# A nanobody against the strand-and-helix surface of TusB

The nanobody in this study covered a patch of TusB where short strands lay between a helix and some acidic loops, mixing hydrophobic side chains with exposed charges and backbone. The target was this sulfurtransferase complex subunit from Oceanospirillales.

Target sequence: MTTLHLILASSASGIAALPELTAPGDAILLASDGCYLFPEIPDSVPCYVLSQDAAVRGLSYPQDVRLIQDEEWLNLTLSFDNQVSWL

Starting nanobody: QVQLVESGGGSVQAGGSLRLSCAASGSISSIKVMGWFRQAPGKEREGVAALEVVIGLAYYADSVKGRFTVSLDNAKNTVYLQMNSLKPEDTALYYCAAAKRLLRYPLPAEDYDYWGQGTQVTVSA

Predicted complex (target, then binder):
């Protein structure tokens, strides 16, 4: 059973439990103010970022970060058993 | 329960091109990542390219960026490695691999579940 973790939280305290609640096969998607939290994301789990949300915030990431568009977001979401939002 | 069969290896002069194929069969619906690896004599196996199957994101080792391209034909369950501008240092046994889960780092070999037998690529000066 795999989970896509949608990170919407505006502070690191909102995702403090993320390392304990992620499992092999899960992925993390940063959106909205969650785009600021990349430094707090566990290094063991794939991390995606909504491109438009990062662009309007003036954020940039290392070259290996997975920036995706809305169409890719839909396909990514459908490939997981569950989605959990972190506010 | 996944079988991977590589083909397309051979000998070519420097500057030439080759296309490797990896046909996947068996329980392939579980595969999330396909990767290409290579091993030259006396060296560690190294990741060359990888492809996330669902959204089509590709990853490349720095040594091959701009020269190699990974792609997938879903209808044939076959991943390709197009290798252009080949150099003698590209000489190696090339392996196809598959993982059942998304990988944080898709170029290291340690999290891949299934492996092919390999196909030899030899690039002469």
């Amino acid at each position: 059973m795999t989970t896509l973790h949608l990170i919407l939280a505006s502070s690191a305290s909102g995702i403090a439990a993320l390392p304990e609640l992620t499992a092999p096969g899960d992925a993390i998607l940063l959106a909205s103010d969650g785009c600021y939290l990349f430094p707090e994301i566990p290094d063991s789990v794939p991390c995606y970022v909504l491109s438009q949300d990062a662009a309007v915030r003036g954020l940039s990431y290392p070259q290996d970060v997975r920036l995706i568009q809305d169409e890719e977001w839909l396909n990514l979401t459908l490939s997981f058993d569950n989605q959990v939002s972190w506010l | 329960q996944v079988q991977l069969v590589e083909s397309g290896g051979g000998s070519v002069q420097a500057g030439g091109s080759l296309r490797l194929s990896c046909a996947a069969s068996g329980s392939i619906s579980s595969i999330k990542v396909m990767g290409w690896f290579r091993q030259a004599p006396g060296k560690e196996r190294e990741g060359v390219a990888a492809l996330e199957v669902v959204i089509g994101l590709a990853y490349y080792a720095d040594s091959v960026k701009g020269r190699f391209t990974v792609s997938l034909d879903n209808a044939k369950n076959t991943v390709y490695l197009q290798m252009n501008s080949l150099k003698p240092e590209d000489t190696a046994l090339y392996y196809c691999a598959a993982a059942k889960r998304l990988l944080r780092y898709p170029l290291p070999a340690e999290d891949y579940d299934y492996w092919g037998q390999g196909t030899q690529v030899t690039v002469s000066a």

Residues are numbered sequentially along each chain, without an antibody numbering scheme. Every structure, gain, loss and tie described here was estimated by computation, not measured.

At the start, the binder's CDR2 lay across target Y48, R66 and the helix carrying N75, L76 and S79. CDR3 reached target G25, F80 and the stretch from D43 to P46. Each variant was built on the best design so far and compared with it.

## The binder's loops around target Y48 and F80

The first variant combined K32N in CDR1 with L103Q in CDR3, and it underperformed in silico. Binder K32 had only grazed target S79, while L103 had hydrogen-bonded to target R66 through its backbone. Glutamine could in principle make that bond too, but the variant had no reliable placement, leaving the cause unclear.

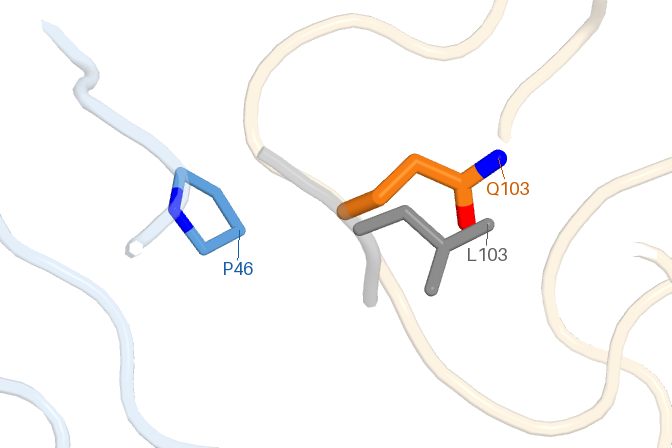
L103Q is shown near target P46, with the old side chain gray, the new one orange and target residues blue. Throughout, dashed lines are the polar contacts of just the one model drawn; the description keeps to bonds found in a majority of the models.

For E52F with L102M, the predicted effect was strongly negative. Binder E52 had formed a hydrogen bond with target Y48 and a salt bridge with R66, and binder L102 had rested against target F80. Phenylalanine can make neither polar interaction, a plausible reason why no convincing complex emerged, although the methionine may have contributed.

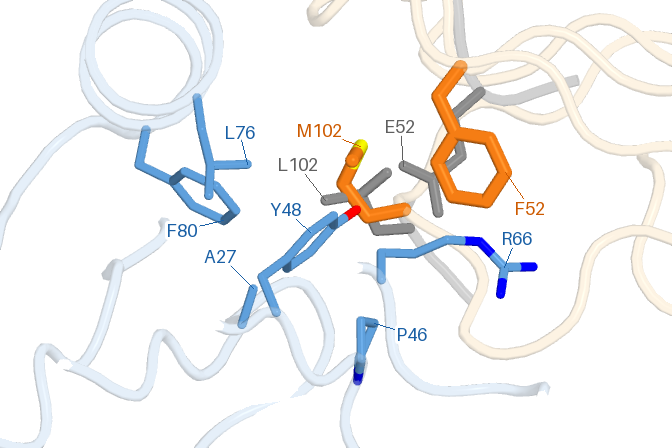
E52F and L102M are shown among target A27, P46, Y48, R66, L76 and F80.

L102P alone was inferior by the score. The leucine's contact with target F80 gave way to an uncertain binding position. Proline restricts the backbone, so it may have disturbed CDR3 just before L103's bond to the target.

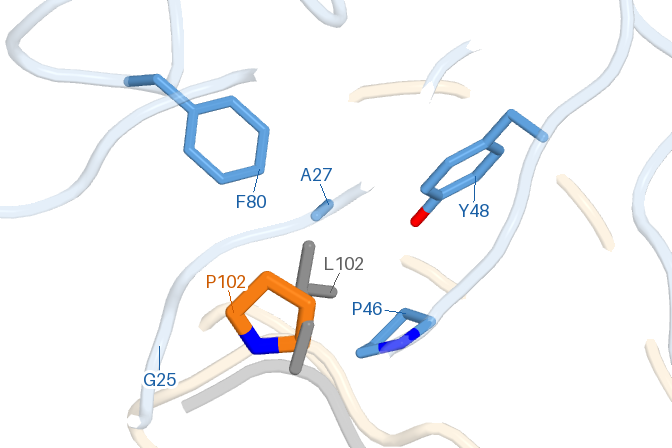
L102P is shown with target G25, A27, P46, Y48 and F80.

## The side chains around target R66

L57M, in CDR2, outperformed the starting design in silico and was carried forward. The leucine had touched target Y48 and R66, whereas the methionine kept only R66. A flexible, unbranched chain may have fitted better along the arginine's hydrocarbon stem, but the contacts alone did not explain the gain.

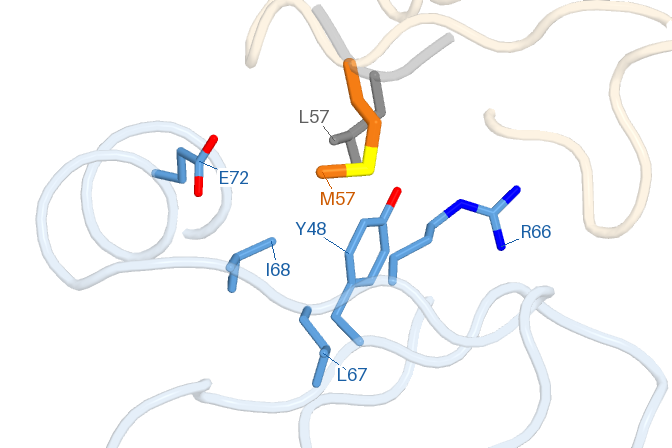
L57M is shown with target Y48, R66, L67, I68 and E72.

Pairing Y59P with P106F was predicted to be damaging. Binder Y59 had lain against target R66 and hydrogen-bonded to it, while proline made no lasting contact. F106 pressed against R66 more than the old proline had, but binder E52 lost its hydrogen bond to Y48 and its salt bridge to R66. The added packing apparently could not offset those polar losses.

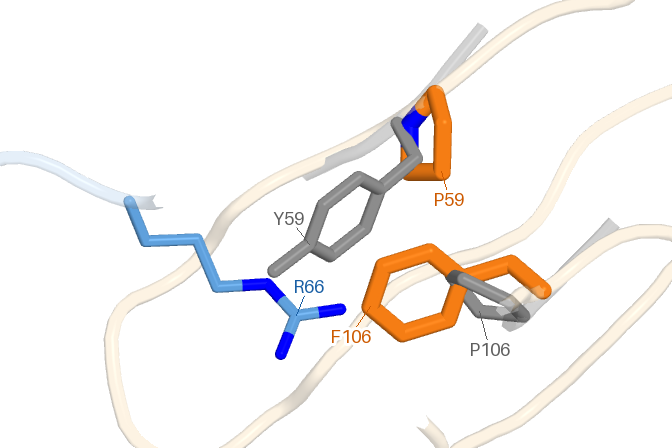
Y59P and P106F are shown around target R66.

R104H with P106I underperformed badly in silico. Binder R104 had stretched along target residues 43 to 46 and formed salt bridges with D43 and D64, while P106 had just brushed R66. The variant could not be placed with confidence. Histidine lacks arginine's reach and dependable charge, but replacing the proline could also have reshaped CDR3.

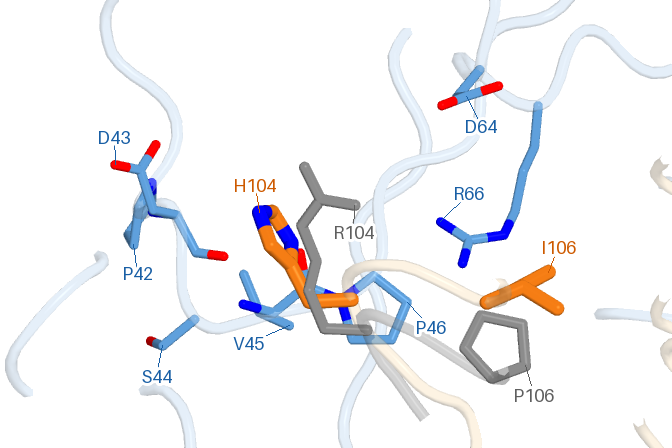
R104H and P106I are shown with target P42 to P46, D64 and R66.

The predicted effect of Y59E plus R104S was negative, again without a trustworthy pose. Together they removed the ring beside target R66 and the positive charge facing D43 and D64. Glutamate might seem a natural partner for R66, but any benefit was hidden in this pairing.

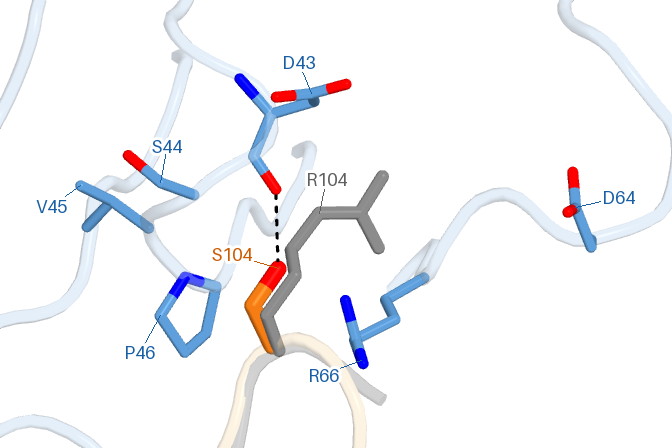
R104S is shown with target D43 to P46, D64 and R66.

Y59H with L102V was superior by the score, and both changes were kept. H59 still leaned on target R66, though without tyrosine's hydrogen bond. V102 retained target F80 and added P46, and binder R104 gained hydrogen bonds to the backbone of target P42, D43 and V45. The compact valine may have let CDR3 settle closer, but neither change was tested alone.

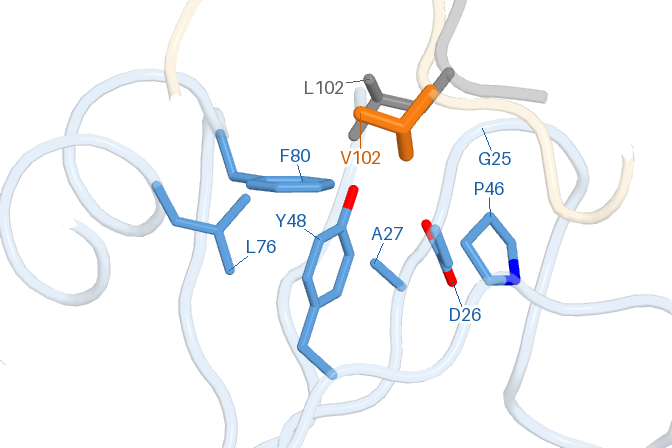
L102V is shown with target G25, D26, A27, P46, Y48, L76 and F80.

## The target helix and the CDR3 edge

V54I with Y105G was predicted to be tolerated, finishing about level, and was not kept. In CDR2, I54 added target L76 to the valine's contacts with N75 and S79, while neighbouring I55 traded L76 for R66 and I68. Glycine gave up Y105's hydrogen bond to target D43 and its contact with D64. Gains and losses may have cancelled.

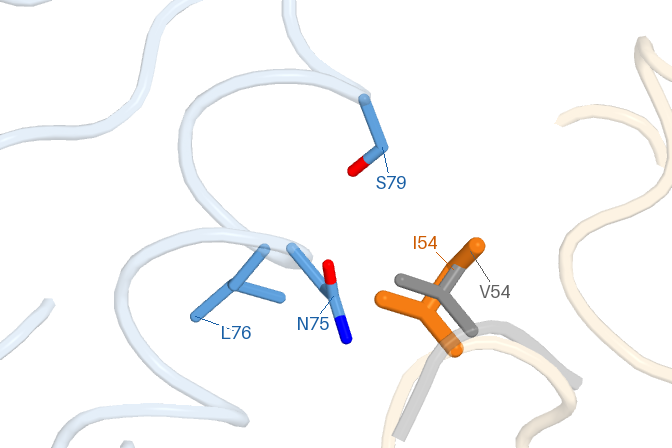
V54I is shown against target N75, L76 and S79.

V54F with R104T made no clear difference in silico and was also set aside. F54 kept target S79 but lost N75. T104 gave up the salt bridges, yet stayed against target S44, V45 and P46, hydrogen-bonded to the S44 backbone and preserved its own backbone bond to R66. Binder V102 also picked up target Y48. In this setting, arginine's charge appeared replaceable by a residue that still engaged the target's backbone.

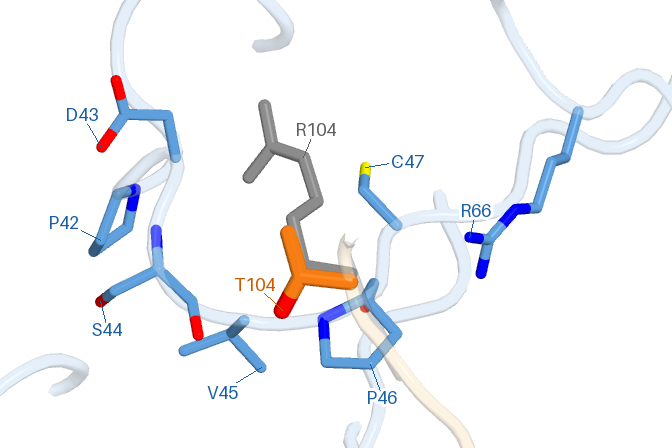
R104T is shown with target P42 to C47 and R66.

V54A with R101V was predicted to be highly advantageous and became the best design so far. A54 only skimmed target N75 and S79, and V101 touched target G25 as the arginine had. Binder K32 even lost a hydrogen bond to the S79 backbone, so the contacts offered no direct explanation. Less bulk at the helix, or shedding a long charged chain that had no salt bridge, might have helped.

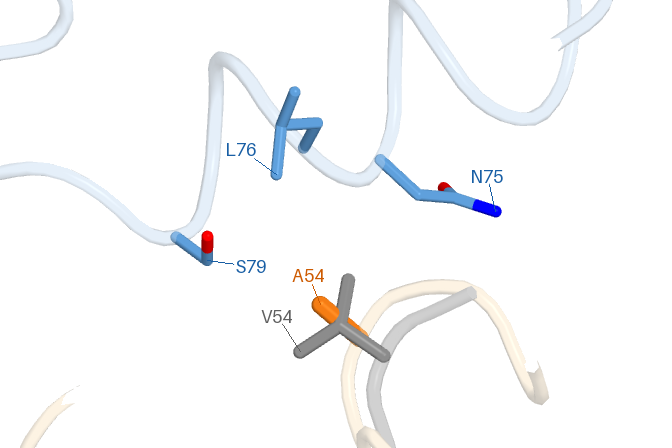
V54A is shown beside target N75, L76 and S79.

K32N, now on its own, was inferior by the score. Lysine and asparagine both made only glancing contact with target S79, and no other contact changed. Lysine's charge or its influence on CDR1 may have mattered, but the interface did not show how.

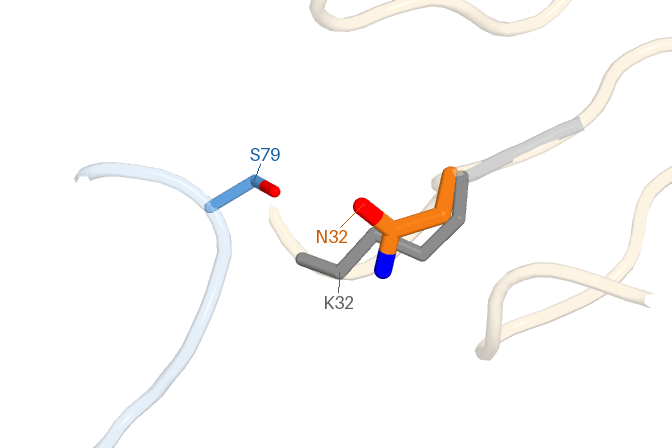
K32N is shown near target S79.

## CDR2 and CDR3 near target D64 and R66

G56S with Y105F had a strongly negative predicted effect. The binder shifted, with S56 brushing target N75 where glycine had made no regular contact. F105 exchanged the tyrosine's packing against target D64 for a backbone-to-backbone hydrogen bond with it, and also met R66. Despite some other new contacts, binder H59 lost R66, V101 lost G25 and V102 lost P46, suggesting a poorer overall seating.

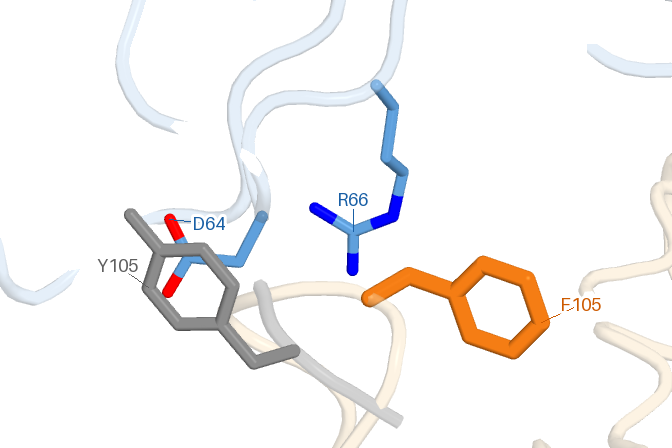
Y105F is shown with target D64 and R66, with the old binder overlaid on the new pose.

M57D with R104W was predicted to be severely damaging, and no dependable complex was obtained. Aspartate replaced the methionine that had lain along target R66, and tryptophan replaced the arginine bonded to the target's acidic loop. A short charged group and a bulky ring could each have fitted poorly.

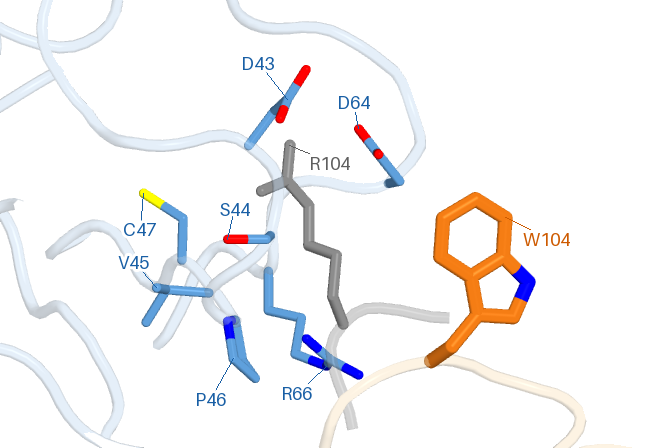
R104W is shown with target D43 to C47, D64 and R66.

Y105F by itself underperformed in silico. F105 again made the backbone bond with target D64 and touched R66, while binder R104 lost its bond to the P42 backbone, its salt bridge with D43 and its contact with S44. Removing the hydroxyl seemed to let the ring move at its neighbour's expense. The drop was smaller than with G56S included, suggesting that the serine had added harm.

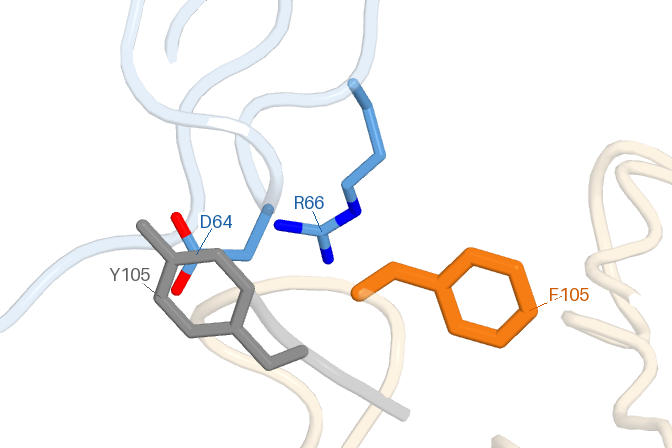
Y105F is shown beside target D64 and R66, with the earlier binder superimposed on the new pose.

M57S with V102P was markedly inferior by the score. S57 scarcely reached target R66. P102 kept target P46 and F80 and added G25, and binder K32 gained contacts with S79 and F80, but R104 again lost its interactions with P42 and S44 and its D43 salt bridge. As with L102P, proline may have distorted CDR3, though the shortened residue 57 could share the blame.

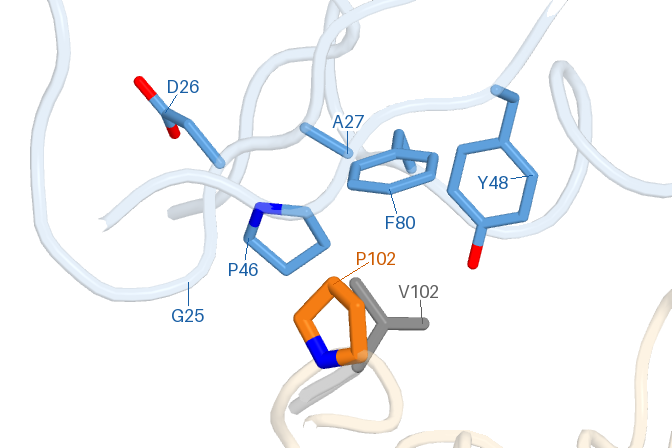
V102P is shown with target G25, D26, A27, P46, Y48 and F80.

## The interface as a whole

The best design overall carried V54A, L57M, Y59H, R101V and L102V. It far outperformed the starting nanobody in silico, with a confidently predicted interface.

Final nanobody: QVQLVESGGGSVQAGGSLRLSCAASGSISSIKVMGWFRQAPGKEREGVAALEVAIGMAHYADSVKGRFTVSLDNAKNTVYLQMNSLKPEDTALYYCAAAKVVLRYPLPAEDYDYWGQGTQVTVSA

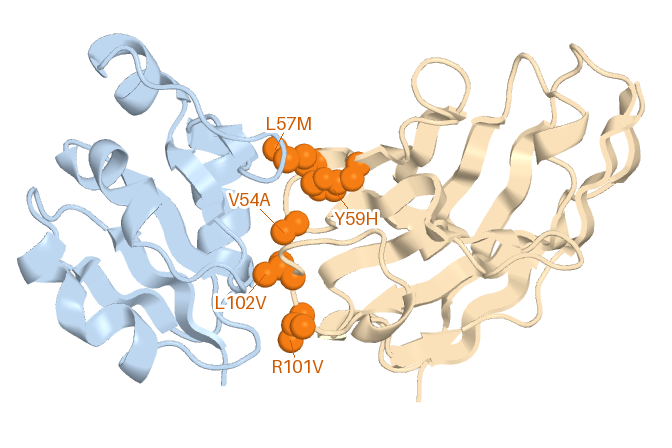
The final complex is shown with the target pale blue, the binder pale orange and the side chains that differ from the start as orange spheres.

The predictions favored a binder that surrounded target R66, with an acidic partner at binder position 52, methionine at 57, a ring such as histidine at 59, and backbone hydrogen bonds from 103 and 104. E52 also bonded to target Y48, while binder I55 supplied hydrophobic contact with Y48, E72 and L76.

Small nonpolar residues were favored at 54, 101 and 102, facing the target's helix, G25 and the P46/F80 patch respectively, although each arrived as half of a pair. Position 104 appeared to need a side chain able to hydrogen-bond along the loop from target P42 to V45. Arginine did this while pairing with D43 and D64, and threonine was tolerated in one combination.

The clearest changes to avoid, each predicted to be damaging alone, were K32N, proline at 102 and phenylalanine at 105. Evidence from paired changes also argued, less firmly, against removing the acid at 52, serine at 56, short polar residues at 57, proline at 59 and rings at 104. On this surface, the predictions favored preserving the polar network around R66 and the acidic loop over simply adding contacts.